# Designing a minibinder against a Halomonadaceae DDE-type integrase

The target was a DDE-type integrase/transposase/recombinase from Halomonadaceae, possibly a single domain of it.

Target sequence: MTTRPDDRWATNLTHVWCGKDRRASLAVIIDCCTREILAWRLSDNGSSKTAEAALEEVLVYRFGALGRIHLPLALRSENSLVFISRHYTAIVKAYGLTQEFTTPYKPEQN

Starting binder: DFKLLVKAVEKHMGELTKNPKNAKKVEKKALKEFKKETDDKDLIKALKTIFKIFIALISGNYFNFSFFN

Predicted starting complex, target first:
């Protein structure tokens, strides 16, 4: 359990059926201490892009476009292809976040 | 049609984040208003699912990323 805001964030990516062969992605970022929804994105233009947009939104808002975090901040998610992708991890690295995963690597994700 | 769904979520998210204890009330209001805007059952179900996800995350029930870790 976190002891203060901005110690640990959690992110979730879920697919939502919208009919007409269309599936949207919903990405959410929440503060584990306060349980506030820090950012969300609902989009039908790709699950990776949706997750990346939500993360960038909260990071830019809190730390600016060129900010780098000098305090420990963990980003917790499931261990899935989107959250271990090159693009997503590049954002995490640029801001200095530490990634944590709720489950071990699952072979079916490969 | 998807733009209607996004607008419905945007319309009610401010209330949800300000008053998480009223999350179910916000969901009911959002669905009631959205049903006036569309007869598309898939979009209405999608909105319901989205709010269920938000409520689960606020409650700490969905990912166990709240206070146990």
């Amino acid at each position: 359990m976190t002891t203060r805001p901005d110690d640990r964030w959690a992110t979730n990516l879920t697919h939502v059926w919208c009919g007409k062969d269309r599936r949207a992605s919903l990405a959410v970022i929440i503060d584990c201490c306060t349980r506030e929804i820090l950012a969300w994105r609902l989009s039908d233009n790709g699950s990776s892009k949706t997750a990346e947009a939500a993360l960038e939104e909260v990071l830019v808002y809190r730390f600016g476009a060129l900010g780098r975090i000098h305090l420990p901040l963990a980003l917790r998610s499931e261990n899935s292809l989107v959250f271990i992708s090159r693009h997503y991890t590049a954002i995490v690295k640029a801001y200095g976040l530490t990634q944590e995963f709720t489950t071990p690597y699952k072979p079916e994700q490969n | 049609d998807f733009k209607l769904l996004v607008k419905a979520v945007e319309k009610h998210m401010g209330e949800l984040t300000k008053n998480p204890k009223n999350a179910k009330k916000v969901e009911k209001k959002a669905l009631k208003e959205f049903k006036k805007e569309t007869d598309d059952k898939d979009l209405i179900k999608a909105l319901k699912t989205i709010f269920k996800i938000f409520i689960a995350l606020i409650s700490g029930n969905y990912f166990n990323f709240s206070f146990f870790n």

All structures and outcomes here were computed, and none was measured in an experiment.

## 1. D1E and T17S

With D1E and T17S, predicted binding was essentially unchanged, so the starting binder remained the working design. At the binder's N-terminus, D1 had only grazed target K20 and R22, while T17 in helix 1 had brushed target I37. Neither replacement held a steady contact, which suggests that these glancing interactions had contributed little.

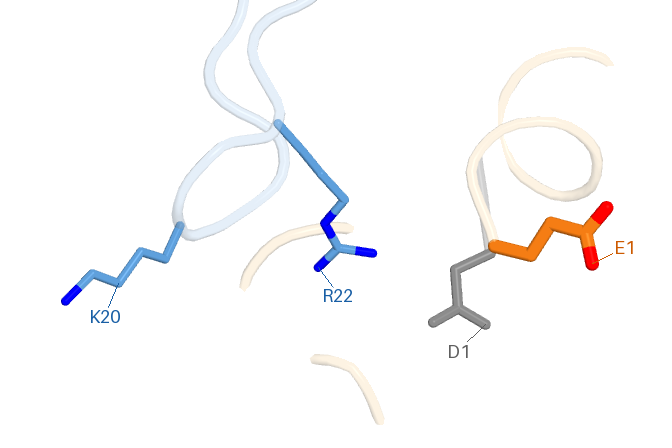
D1E beside target K20 and R22, with the old side chain in gray, the new one in orange and target residues in blue. Each close-up shows one of several predicted models, with close polar atoms joined by dashes; the text goes by what most predictions agree on, which may be fewer bonds.

## 2. F2K and I50F

The variant carrying F2K and I50F ranked lower and was dropped. The ring of binder F2 had rested on target C18, A24, L42, S43 and D44. Lysine stayed against D44 and hydrogen-bonded to the target backbone at R23 and D44. In helix 3, F50 kept isoleucine's contacts with target V16, L26 and L42 and added A24. The binder shifted, and its L5 and M13 left target L42 and I37, respectively, perhaps to accommodate the larger ring.

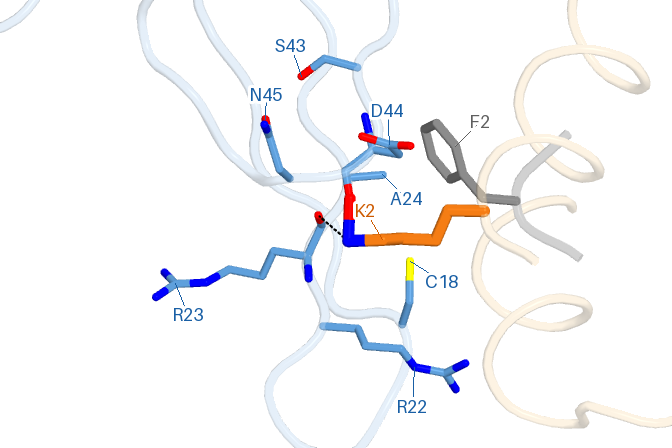
F2K with target C18, R22, R23, A24, S43, D44 and N45.

## 3. T17N and I58K

T17N and I58K were predicted to strengthen binding, and this variant became the working design. Where threonine had hardly reached the target, N17 lay against target E36 and I37 and hydrogen-bonded to the I37 backbone. In helix 3, K58 preserved the packing on target I37 and added hydrogen bonds with target R35, involving the backbone of each. Binder Y62 also gained a backbone hydrogen bond to target N12. Both new side chains can satisfy exposed backbone groups, a plausible source of their joint benefit.

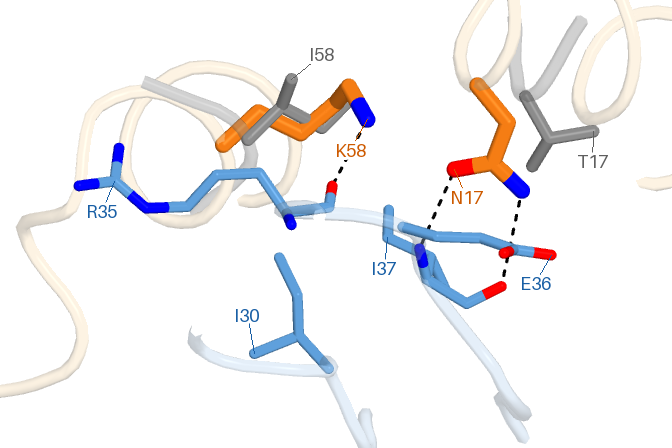
I58K and T17N with target I30, R35, E36 and I37.

## 4. I50M and K58W

Together, I50M and K58W weakened predicted binding and were discarded. M50 kept the hydrophobic contacts of isoleucine and also reached target W40. W58 lay against target R35 and retained its own backbone hydrogen bond, but lost lysine's bond to the R35 backbone and its contact with target I37. Binder S59 and Y62 lost backbone hydrogen bonds too, so the added bulk may have unsettled this polar network.

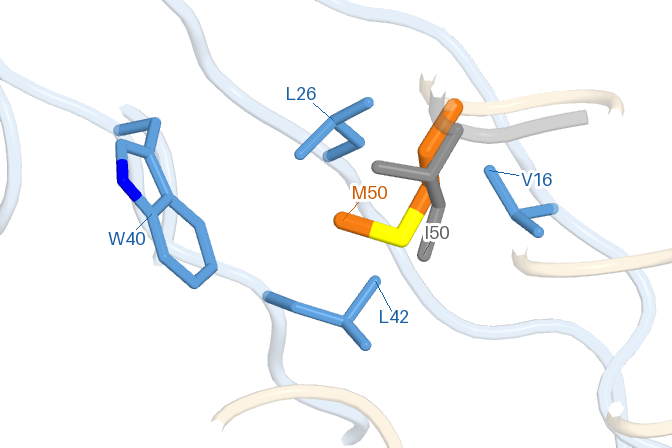
I50M with target V16, L26, W40 and L42.

## 5. A46D and F65Y

A46D with F65Y ranked lower, leaving the working design unchanged. In helix 3, A46 had sat against target C18, whereas aspartate touched target W17 and hydrogen-bonded to the backbone of G19. In the binder's tail, Y65 moved from target N12 to hydrogen-bond with E78. Meanwhile, binder I50 lost target V16 and L42. The new polar contacts apparently did not repay that loss of hydrophobic packing.

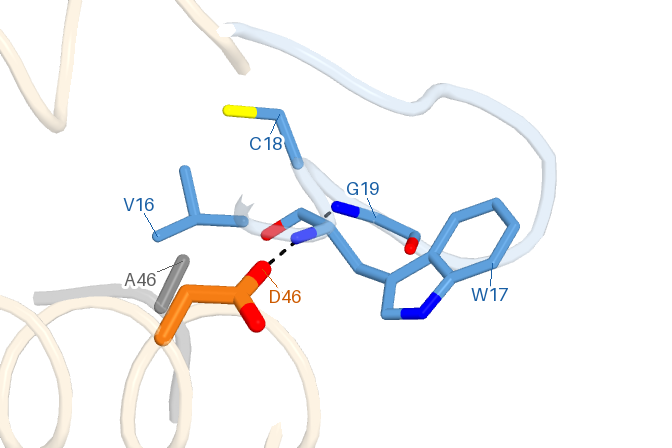
A46D with target V16, W17, C18 and G19.

## 6. E10A, N17F and I53L

The combination of E10A, N17F and I53L ranked far lower and was rejected. In helix 1, A10 still touched target W40. F17 stayed on target I37, but its ring could not hydrogen-bond to that backbone, and contact with target E36 disappeared. In helix 3, L53 kept target T14 but lost L26. Binder V6 and M13 also lost contacts, suggesting that both helices sat less snugly.

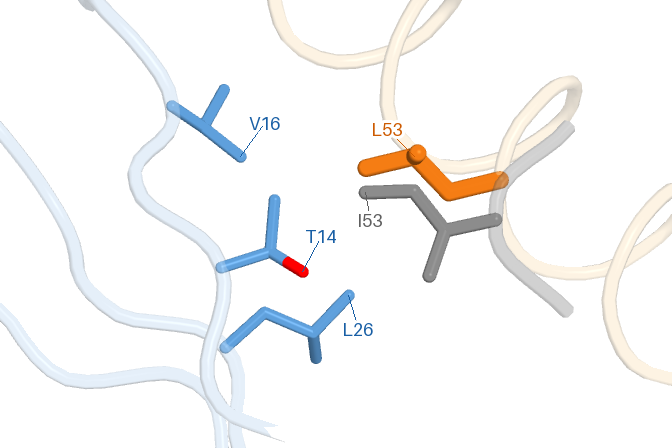
I53L with target T14, V16 and L26.

## 7. L16V and D40E

L16V and D40E were predicted to weaken binding and were not kept. Valine lost the slight contact between binder L16 and target I37. In a binder loop, the longer E40 formed a salt bridge with target K20, where aspartate had no steady partner. However, the backbones of binder K58 and S59 lost their hydrogen bonds to target R35. An exposed salt bridge competes with water and may have been poor compensation.

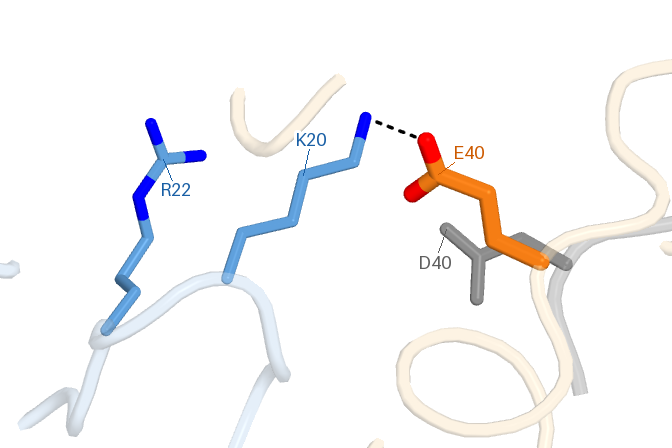
D40E with target K20 and R22.

## 8. D42L and N69Y

Pairing D42L with N69Y gave a lower rank, and the working design stayed. In helix 3, leucine touched target G19 just as aspartate had. At the C-terminus, tyrosine lost asparagine's faint contacts with target H15 and R23. Elsewhere, binder Y62 lost its hydrogen bonds to target N12 and R35, and binder F63 left target S77, hinting at a disturbed tail.

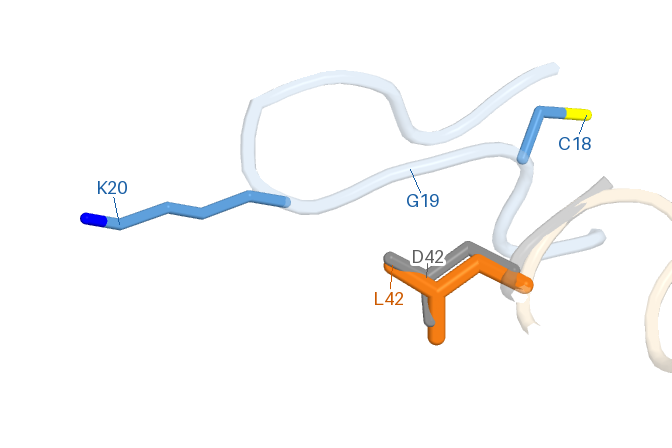
D42L with target C18, G19 and K20.

## 9. M13Q and K58L

Predicted binding weakened with M13Q and K58L, so neither was retained. Q13 in helix 1 touched target I37 and W40, as methionine had, but brought a polar amide to a nonpolar surface. L58 kept target I37 while losing the hydrogen bonds with R35. Like tryptophan earlier, leucine seemed to supply packing without replacing lysine's polar role.

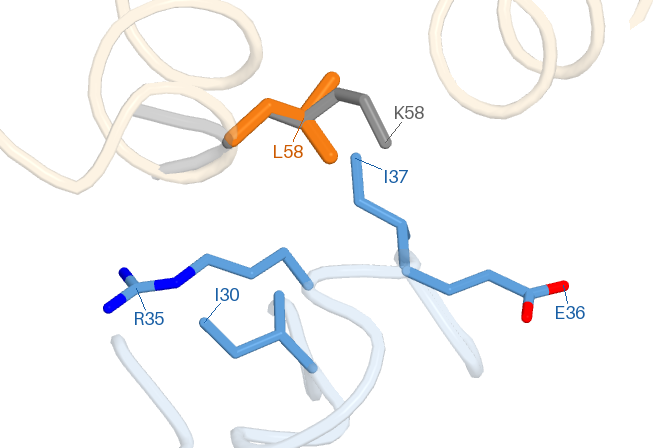
K58L with target I30, R35, E36 and I37.

## 10. D42Y and F65L

D42Y and F65L ranked higher, and both entered the working design. Y42 extended across target G19 and K20, whereas aspartate and leucine had reached only G19. An aromatic ring can lie well against a glycine backbone and the aliphatic part of lysine. L65 gave up phenylalanine's packing on target N12 and only skimmed N12 and T14. The contacts point toward Y42, although its effect was not isolated.

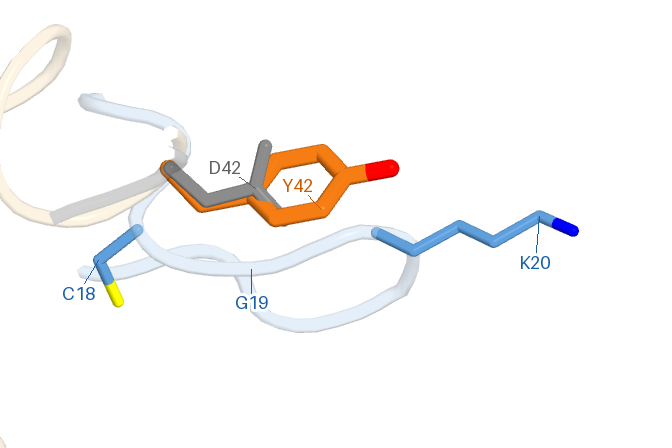
D42Y with target C18, G19 and K20.

## 11. L16Q, K58R and F63Y

The variant with L16Q, K58R and F63Y ranked lower and was set aside. Q16 remained marginal to target I37, and R58 reproduced lysine's contacts. In the binder's tail, F63 had nestled among target A10, R76, S77, E78 and T102, but tyrosine kept only T102, possibly because its hydroxyl fitted poorly. Binder S59 and Y62 also lost hydrogen bonds to target R35.

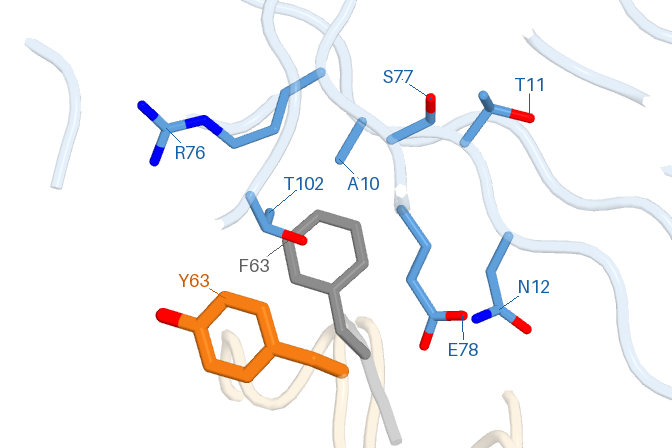
F63Y with target A10, T11, N12, R76, S77, E78 and T102.

## 12. A46F, F63T and N69A

A46F, F63T and N69A were predicted to weaken binding greatly and were not carried forward. F46 added target V16 and A24 to alanine's contact with C18, but binder F2 lost target C18 and binder I50 lost target V16, suggesting competition for space. The small T63 made no steady contact, and A69 lost the packing that asparagine now had on target W17.

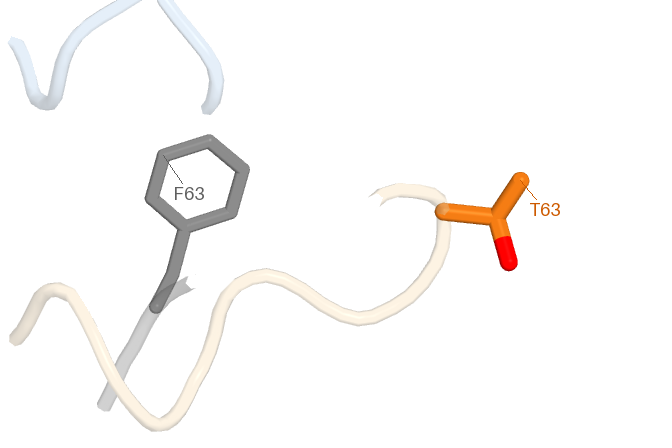
F63T, with the old binder laid onto the new pose and no target residue near enough to draw.

## 13. F2N and I50L

F2N with I50L ranked about level with the working design, which was retained. N2 gave up most of phenylalanine's packing but stayed on target L42 and hydrogen-bonded to target R22 and D44. L50 matched isoleucine's contacts with target V16, L26 and L42, although binder F63 slipped off target S77 and E78. Polar bonds at position 2 appeared able to stand in for the ring.

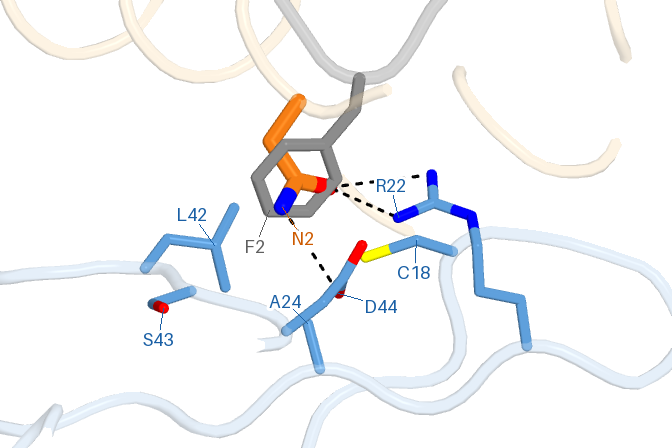
F2N with target C18, R22, A24, L42, S43 and D44.

## 14. M13F, L57S and F63L

With M13F, L57S and F63L, the design ranked lower, and the edits were dropped. F13 preserved methionine's contacts with target I37 and W40. In helix 3, L57 had packed against target N12 and V28, but the short, polar serine only grazed them and I30. L63 found no steady partner, so hydrophobicity alone seemed insufficient to replace phenylalanine there.

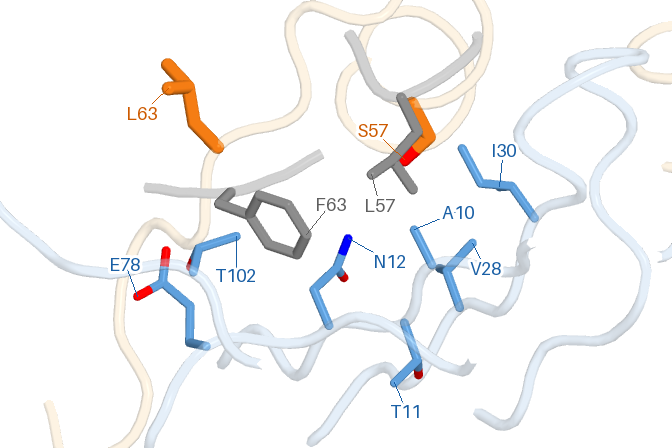
F63L and L57S with target A10, T11, N12, V28, I30, E78 and T102.

## 15. V9F and Y62L

V9F and Y62L brought a large drop in predicted binding and were rejected. F9 in helix 1 touched target W40, as valine had. L62 kept target A10 and I30 but lost C32, the hydrogen bond to R35 and its own backbone bond to N12. Tyrosine offers both a broad ring and a hydroxyl, and losing that combination probably mattered, though V9F may have shared the cost.

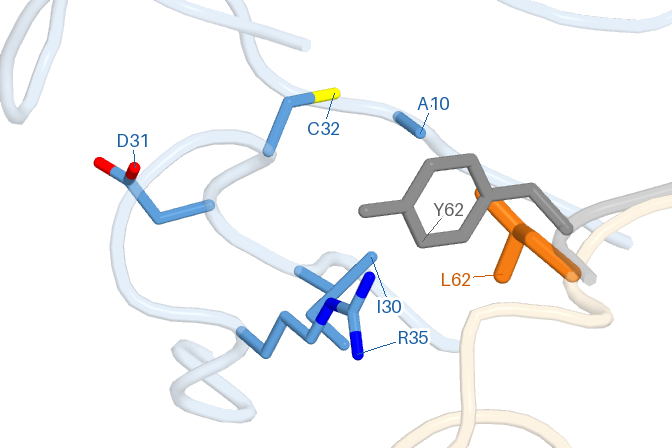
Y62L with target A10, I30, D31, C32 and R35.

## 16. L5N, V9E and G60S

The variant combining L5N, V9E and G60S ranked far lower and was discarded. It could not be placed reliably on the target, so its contacts were unknown. Binder L5 and V9 had covered target L42 and W40, respectively, while binder G60 had lain at the fringe of target R35. Putting an amide and a charge on the hydrophobic face of helix 1 plausibly undermined docking.

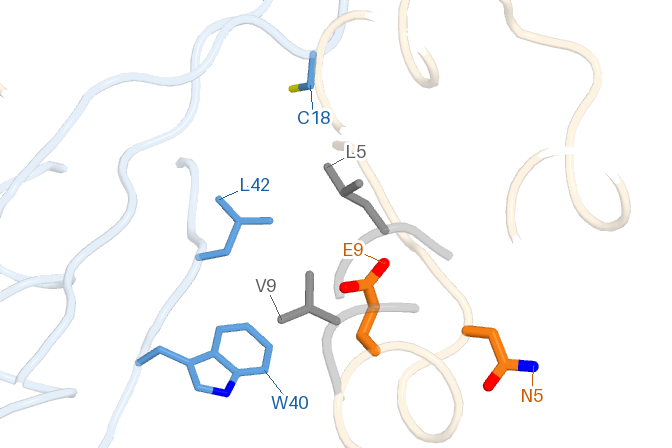
V9E and L5N with target C18, W40 and L42, with the variant laid onto the earlier design's pose.

## 17. F2N, N19D and F68L

F2N, N19D and F68L were predicted to strengthen binding and were adopted. N2 again hydrogen-bonded to target R22 and D44 and touched L42. Binder loop positions 19 and 68 had no steady target contact before or after, but binder N69 gained a hydrogen bond to the backbone of target H15. Since F2N had been neutral alongside I50L, either I50L had masked a benefit or the loop edits helped indirectly. The contacts did not settle which.

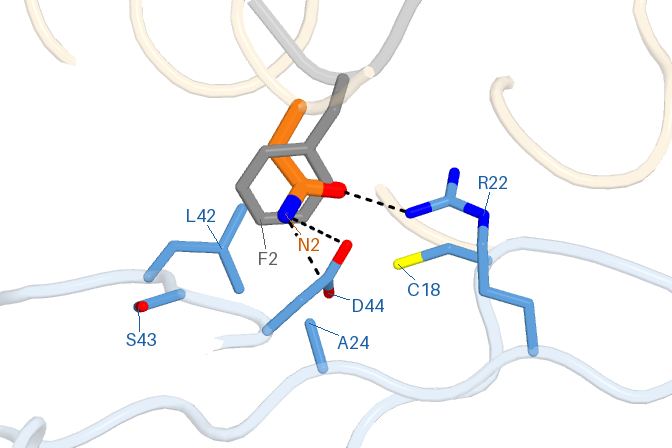
F2N with target C18, R22, A24, L42, S43 and D44.

## What the target wants from a binder

Variant 17 was the best design overall. It carried F2N, T17N, N19D, D42Y, I58K, F65L and F68L, ranked far above the start and had a confidently predicted interface.

Final binder: DNKLLVKAVEKHMGELNKDPKNAKKVEKKALKEFKKETDDKYLIKALKTIFKIFIALKSGNYFNLSFLN

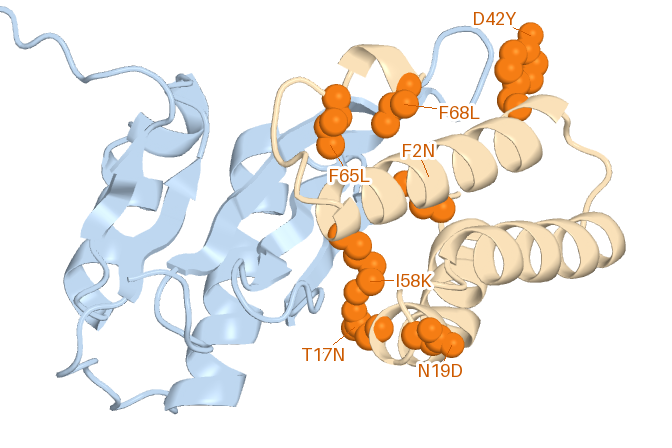
The final complex, with the target in pale blue, the binder in pale orange and side chains that differ from the start as orange spheres.

The predictions favored a hydrophobic core on the target's strands. Binder L5, V6, V9 and M13 covered target L42, W40 and I37, while binder I50, I53, F54 and L57 covered target T14, V16, L26 and V28. Alanine suited binder position 46, and leucine appeared tolerable at 50.

Around that core, they favored polar side chains with specific partners: binder N2 with target R22 and D44, and binder N17 and K58 with the target backbone at I37 and R35. Aromatic rings were favored at binder Y42, over target G19 and K20, at Y62, between target I30 and R35, and at F63, beside target R76, S77, E78 and T102.

The predictions argued against polar residues at binder positions 5, 9 and 57, extra bulk at 46 and 50, hydrophobic replacements at 17 and 58, and replacing Y62 or F63. Because every variant combined edits, these preferences remain inferences. New contacts repeatedly failed to raise the rank when established packing or the hydrogen bonds around target R35 and N12 were lost.